# Nanobody design against Rheinheimera excinuclease ABC subunit A

Target sequence: MNKIITLLALSAAVVSGAAQARNDVLTLPLDSIIGTEKAKQALHNVPVYFAGQEHPAISKNWGETSTSRKTNAFGKSDEEACQWVLLSALKVLQEAAQQRGYDAVVNIRSNYQNKEFSSATEFQCGAGAIMAGVALKGDLVKF

Starting nanobody, numbered sequentially along the chain: DVQLQASGGGSVQAGGSLRLSCVASQNLPDTYAMGWYRQVPGSQRERVALIFRDLIKYAGSVEGRFTISRDNAKNSIYLQMNNLKPEDSAVYYCRADRKRTYWGQGTQVTVSS

Backbone model:
């Protein structure tokens, strides 16, 4: 059992309530946001690599950490809301690496509603009318 | 294959400075993690400095005294070593890594008290 899991998790449920709330699980392209100016301004300088993406050799692996983030989707398209919440989740993983003196986050996978989705080019997001959510897992590493 | 050529080692009095250079045989894009490592006899190599895109990291023992830099036009990285101490004496190696690791030959740094 890992001693340090800074797990800031809201439940995988995107919208809570008895009403019929929309919750679409979308699969969206990483390249629509990763590498953009918006992403550079929102993220720390800690490199991030999704599962299957090429990265430098790893000398030390702290272990896996995870996060689950939500954002307000009001007035935004599903894609825009999902992009913002992805950046929020990535930033949490980056901060976990920074806090431990590690260099990067690798092997990042979507884990929305505890359903793992591994892709080098896409991520998953739960989109509703007022909230969007992303859950990620990743390993904190030194090169 | 990438070949790395390290140079700039030598002998210096404590408190002095040296600048190490590492020239790559080809242009290395910023997707290569580059670094300096050092080794004293009987020990494993230890990382001294890393440069990878905007990420720069130092060993705690050299932070504030050593500076890594990259000049892509010259296919080179450098290590500026200021306020040298006898415990900095070692063979220094440069490294480049993306899929596989490439090492330069060592250059000796000797700091006398």
């Amino acid at each position: 059992m890992n001693k340090i899991i800074t797990l800031l998790a809201l439940s995988a449920a995107v919208v809570s309530g008895a009403a019929q709330a929309r919750n679409d699980v979308l699969t969206l392209p990483l390249d629509s946001i990763i590498g953009t100016e918006k992403a550079k301004q929102a993220l720390h300088n800690v490199p991030v690599y999704f599962a299957g993406q090429e990265h430098p050799a790893i000398s030390k692996n702290w272990g896996e950490t995870s996060t689950s983030r939500k954002t307000n989707a009001f007035g935004k398209s599903d894609e825009e809301a999902c992009q913002w919440v992805l950046l929020s989740a990535l930033k949490v993983l980056q901060e976990a690496a920074q806090q431990r003196g590690y260099d990067a986050v690798v092997n990042i996978r979507s884990n929305y509603q505890n359903k793992e989705f591994s892709s080098a080019t896409e991520f998953q997001c739960g989109a509703g009318a007022i909230m969007a959510g992303v859950a990620l897992k990743g390993d904190l590493v030194k090169f | 294959d990438v070949q790395l050529q390290a140079s700039g080692g030598g002998s210096v009095q404590a408190g002095g400075s040296l600048r190490l250079s590492c020239v790559a045989s080809q242009n290395l894009p910023d997707t290569y993690a580059m670094g300096w490592y050092r080794q004293v006899p009987g020990s494993q190599r230890e990382r001294v400095a890393l440069i990878f895109r905007d990420l720069i990291k130092y060993a705690g023992s050299v932070e504030g005294r050593f500076t890594i830099s990259r000049d892509n036009a010259k296919n080179s990285i450098y290590l500026q070593m200021n306020n040298l101490k006898p415990e900095d004496s070692a063979v220094y190696y440069c490294r480049a890594d993306r899929k596989r690791t490439y090492w330069g030959q060592g250059t000796q740094v000797t700091v006398s008290s």

All structures and effects on binding described here are computed predictions, not measurements.

## CDR2 and CDR3 contacts

Judged against the starting nanobody, p.Leu55Val is predicted to diminish binding to the target. Leu55, in the binder's CDR2, rests against target Pro47, whereas the valine design has no reliably modelled pose. Valine is shorter and branches closer to the backbone, so it may fail to reach the proline ring. The starting nanobody remains the parent sequence, on which the next design is built.

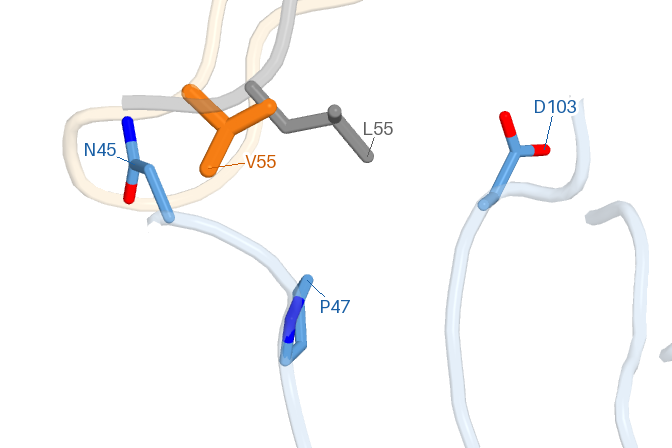
Binder p.Leu55Val near target Asn45, Pro47 and Asp103, with the old side chain gray, the new one orange and target residues blue. Throughout, dashed lines are the polar contacts of just the one model drawn; the description keeps to bonds found in a majority of the models.

The predicted outcome for p.Lys57Ile/p.Lys99Gly, compared with the parent sequence, is a large gain. In CDR2, Lys57 forms a salt bridge with target Asp103 and hydrogen bonds to the backbone of target Gly101 and Tyr102; Ile57 simply lies against Asp103. In CDR3, Gly99 gives up the lysine's packing and salt bridge with target Glu54.

The binder also shifts. Its Arg53 now pairs with Glu54, its Leu55 reaches target Phe143, and its Phe52 leaves target Pro47, Tyr49 and Phe143 while gaining His55. This arrangement apparently outweighs the lost charge pairs, though neither substitution can take the credit alone. Both enter the parent sequence.

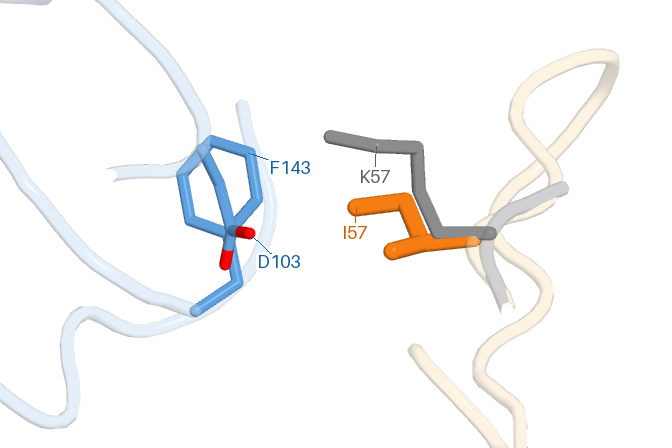
Binder p.Lys57Ile beside target Asp103 and Phe143, with the old binder laid onto the new pose.

The p.Ile57Tyr design's predicted affinity decreases sharply. Isoleucine fits against Asp103 on a target strand, but with tyrosine the binder cannot be placed with confidence. The large ring may be too bulky for this spot, and Ile57 stays.

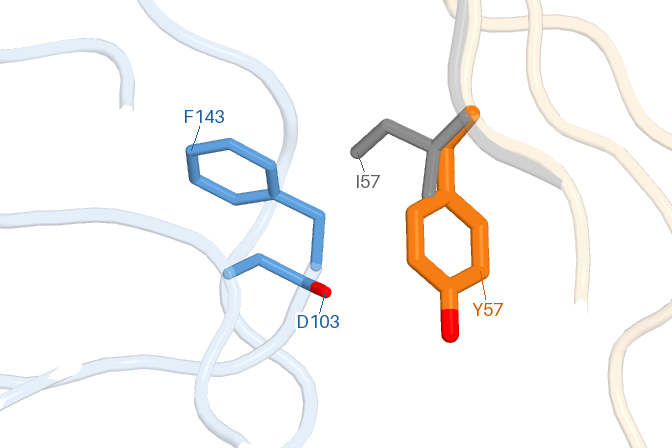
Binder p.Ile57Tyr, laid onto the parent's pose, beside target Asp103 and Phe143.

Relative to the parent sequence, p.Asp97Glu confers improved binding in the model. Since the shift in pose, Asp97 in CDR3 only grazes target Ala57. Glu97 sits against that residue and hydrogen bonds to its backbone. The charge is unchanged, so the extra methylene probably helps by bringing the carboxylate within comfortable reach. Glu97 is carried forward.

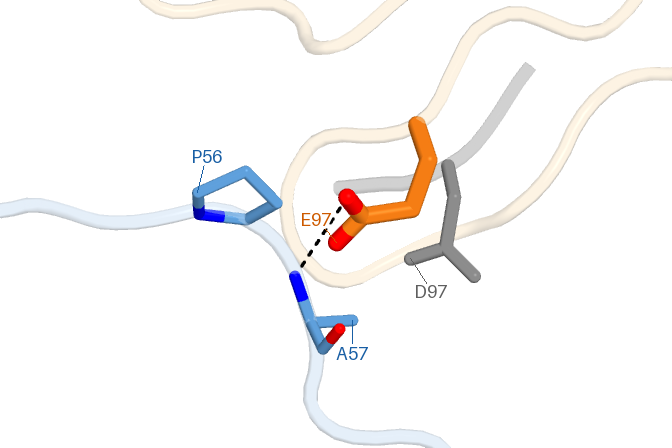
Binder p.Asp97Glu with target Pro56 and Ala57.

## Around the target's Glu54 loop and Asp103 strand

For p.Phe52Tyr, the computed outcome against the parent sequence is a wash. Phe52 in CDR2 lies along target Glu54, His55 and Pro56. Tyrosine keeps the latter two contacts, while binder Leu50 loses touch with Pro56. Either aromatic ring seems able to cover this loop, and the hydroxyl brings no evident benefit. Phe52 is retained.

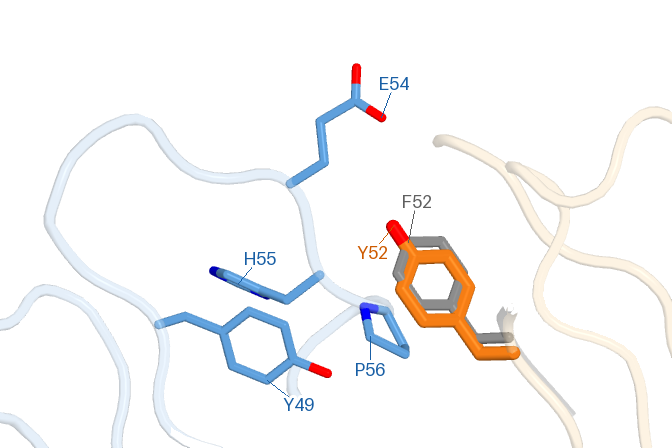
Binder p.Phe52Tyr with target Tyr49, Glu54, His55 and Pro56.

The p.Ile57Asp design's modelled affinity falls steeply. The parent's contact between Ile57 and target Asp103 gives way to a complex with no dependable pose. Aspartate is close to isoleucine in size, so the likelier problem is a negative charge replacing a nonpolar surface next to another carboxylate. The substitution is dropped.

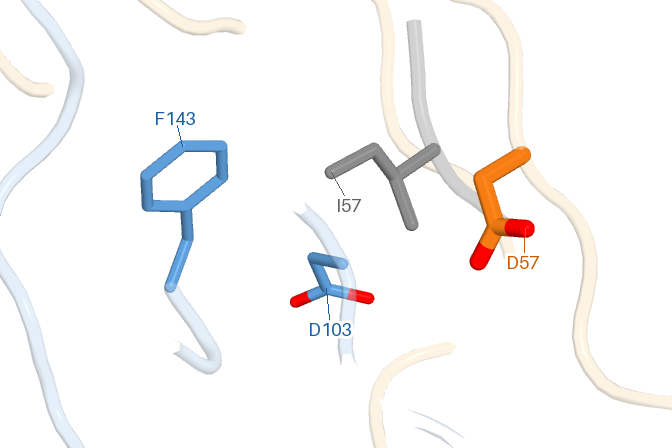
Binder p.Ile57Asp with target Asp103 and Phe143.

Compared with the parent sequence, p.Arg53Ser/p.Glu97Asp is expected to diminish binding. Ser53 in CDR2 loses the arginine's salt bridge to target Glu54 and finds no lasting partner. Asp97 keeps both the packing and the backbone hydrogen bond at target Ala57. Binder Arg98 picks up Glu54 and binder Phe52 gains target Tyr49, evidently without making up the difference. Losing Arg53 is a plausible cause, but aspartate has already proved the less favored residue at position 97, so both may contribute. Neither is kept.

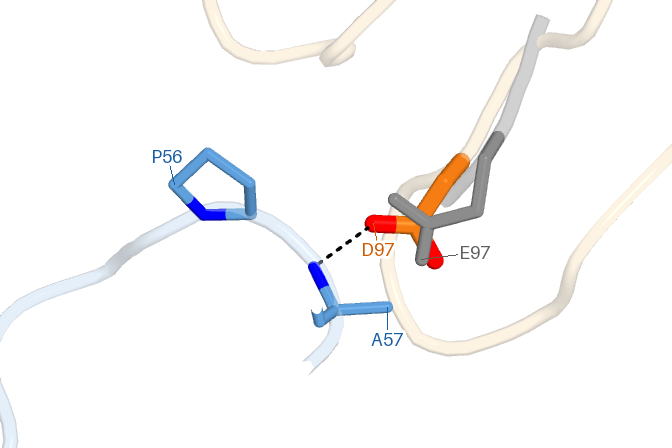
Binder p.Glu97Asp with target Pro56 and Ala57.

The predicted result of p.Ile57Arg, set against the parent sequence, is a large loss. Arginine might seem a natural partner for target Asp103, which Ile57 touches, yet no trustworthy pose emerges. Together with the tyrosine and aspartate designs, this suggests that a compact nonpolar shape matters more here than complementary charge. Ile57 remains.

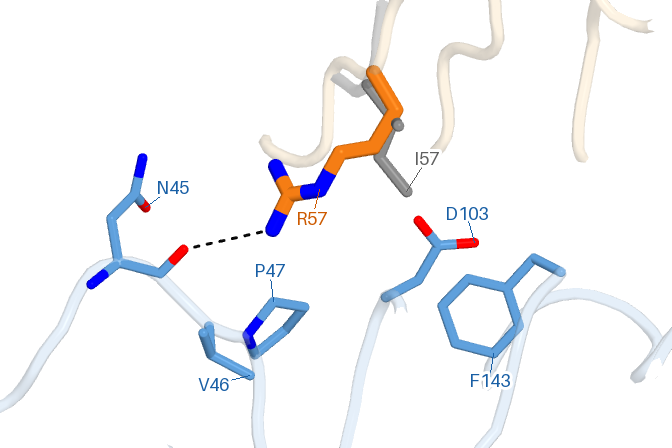
Binder p.Ile57Arg among target Asn45, Val46, Pro47, Asp103 and Phe143.

## The CDR1 edge

The p.Thr31Tyr/p.Glu97Phe design's computed affinity decreases greatly. Thr31 in CDR1 brushes target Glu54, while Tyr31 has no consistent contact. Phe97 still touches target Ala57, but its ring cannot hydrogen bond to the backbone as glutamate does. Binder Ala33 and Leu50 also come away from target Pro56. The added bulk may unseat the binder from this loop, although the two effects cannot be separated. The parent sequence is unchanged.

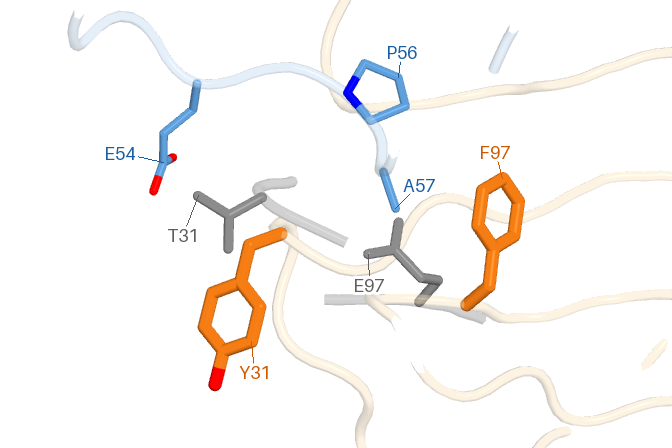
Binder p.Thr31Tyr/p.Glu97Phe with target Glu54, Pro56 and Ala57.

Judged against the parent sequence, p.Thr31Asn confers improved predicted binding. The threonine's glancing contact with target Glu54 becomes a hydrogen bond. Asparagine's amide donor extends farther than threonine's hydroxyl, which probably lets it engage the same carboxylate that binder Arg53 holds. Asn31 joins the parent sequence.

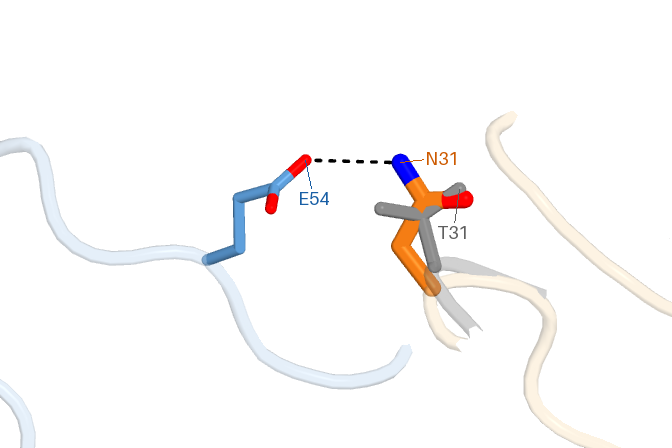
Binder p.Thr31Asn with target Glu54.

The modelled outcome for p.Asn31Leu, with the parent sequence as the reference, is a loss. Leucine still lies against target Glu54, but the hydrogen bond is gone. Because the two side chains are similar in shape, the comparison suggests that the polar amide, more than filled space, is what counts. Asn31 stays.

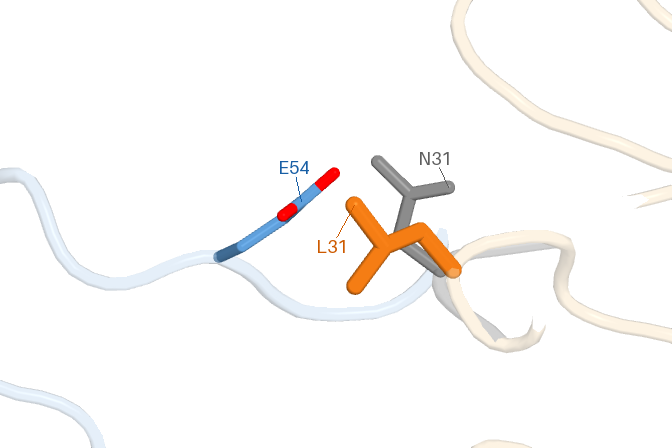
Binder p.Asn31Leu with target Glu54.

## The CDR2 face and the CDR3 flank

The p.Phe52Gly/p.Leu55Tyr design's predicted affinity drops sharply. In the parent sequence, Phe52 covers target Glu54, His55 and Pro56, and Leu55 meets target Pro47 and Phe143. With both replaced, the binder's placement is uncertain. Glycine removes a broad packing surface and may loosen CDR2, while tyrosine brings bulk and a hydroxyl to a nonpolar patch. Either could be responsible, and neither is adopted.

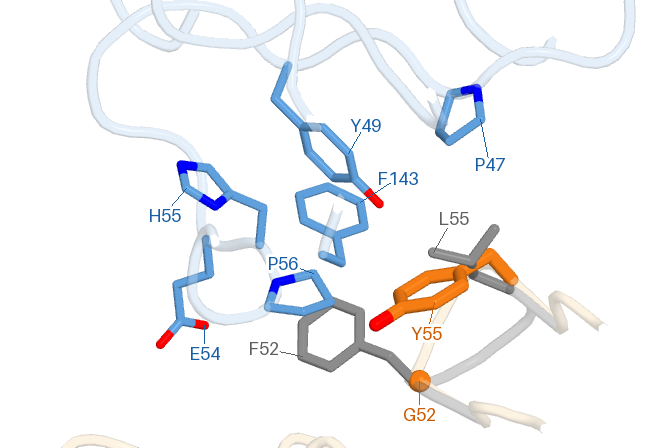
Binder p.Phe52Gly/p.Leu55Tyr, laid onto the parent's pose, with target Pro47, Tyr49, Glu54, His55, Pro56 and Phe143.

Against the parent sequence, p.Leu55Phe/p.Ile57Val confers essentially no change in computed binding. Phe55 keeps the leucine's contacts with target Pro47 and Phe143, while the smaller Val57 only skims target Asp103. Binder Phe52 gains target Tyr49, and binder Leu50 loses target Pro56. Both substitutions preserve nonpolar character, which may explain the tolerance, though opposing effects could also cancel. The parent sequence stands.

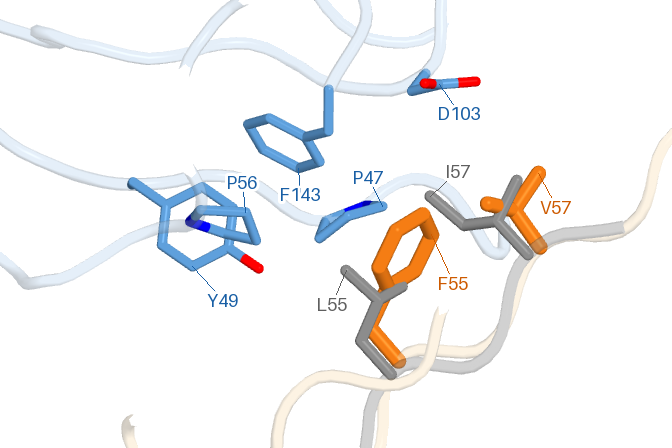
Binder p.Leu55Phe/p.Ile57Val with target Pro47, Tyr49, Pro56, Asp103 and Phe143.

For p.Leu50Ile/p.Arg53Tyr, the expected outcome relative to the parent sequence is a loss. Leu50 in CDR2 spans target Pro56 and Phe143, but Ile50 keeps only Phe143, which binder Ile57 now also touches. Tyr53 replaces the salt bridge to target Glu54 with a hydrogen bond. Reduced packing, the missing positive charge or both may account for the result. Leu50 and Arg53 are retained.

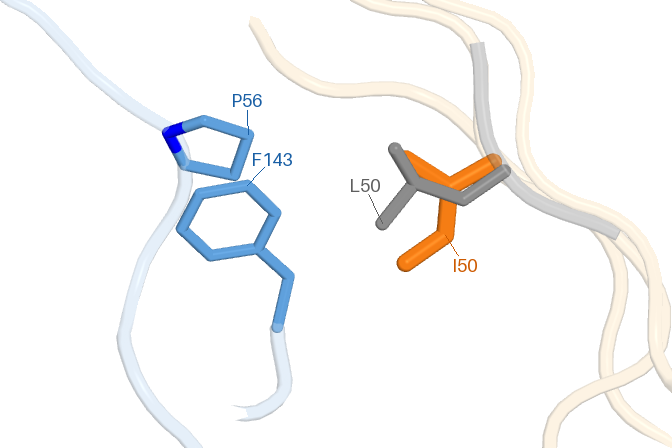
Binder p.Leu50Ile with target Pro56 and Phe143.

The p.Arg100Asn design's predicted affinity is maintained. Neither side chain at this CDR3 position makes a persistent contact with the target, consistent with the charge mattering little here. The substitution is not carried forward.

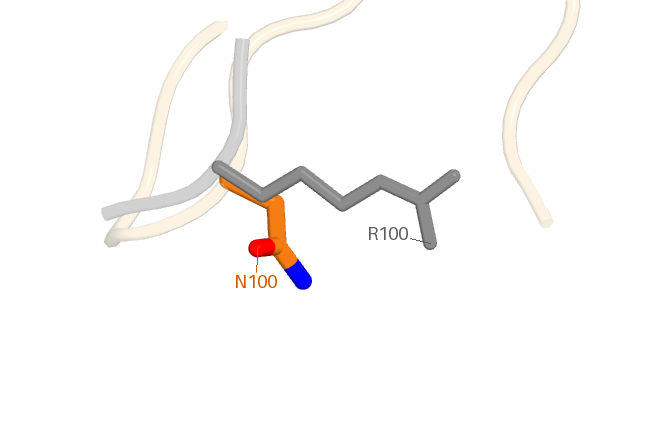
Binder p.Arg100Asn, with no target residue close enough to be drawn.

## The whole interface

The best design overall is p.Thr31Asn/p.Lys57Ile/p.Asp97Glu/p.Lys99Gly. It has a confidently modelled interface and is predicted to bind far better than the starting nanobody.

Final sequence: DVQLQASGGGSVQAGGSLRLSCVASQNLPDNYAMGWYRQVPGSQRERVALIFRDLIIYAGSVEGRFTISRDNAKNSIYLQMNNLKPEDSAVYYCRAERGRTYWGQGTQVTVSS

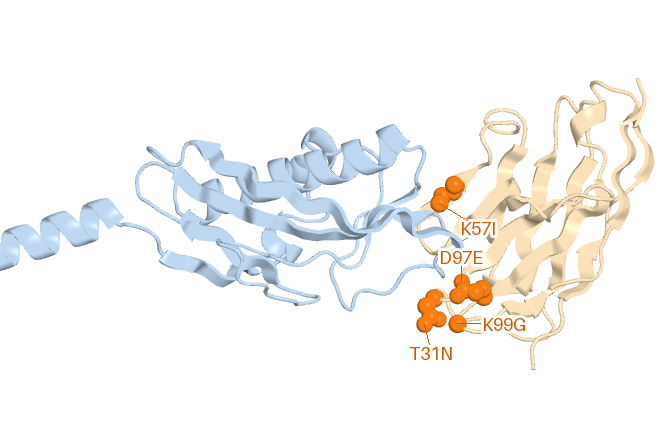
The final complex, with the target pale blue, the binder pale orange and the side chains that differ from the start as orange spheres.

The predictions favor a binder that offers polar partners to the target's loop from Glu54 to Ala57. For Glu54, that means a hydrogen bond donor at binder position 31 and probably a positive charge at 53, supplied by asparagine and arginine. At binder position 97, glutamate is preferred over the shorter aspartate for reaching the backbone of Ala57.

They also favor a largely nonpolar face over target Pro47, Pro56 and Phe143. On the binder, this consists of Ala33, Leu50, an aromatic ring at 52 and leucine at 55, with a compact isoleucine at 57 beside target Asp103. Phe55 and Val57 are tolerated as a pair. Framework Arg47 forms a salt bridge with Asp103 and a hydrogen bond to the backbone of Phe143, although it, like Ala33, is never varied. Binder positions 99 and 100 appear not to need a target contact.

The choices to avoid in the binder, on these predictions, are tyrosine, aspartate or arginine at 57, valine at 55 and leucine at 31. Replacing Arg53, removing the ring at 52 and placing aromatics at 31 and 97 also look unfavorable, though that evidence comes only from paired substitutions.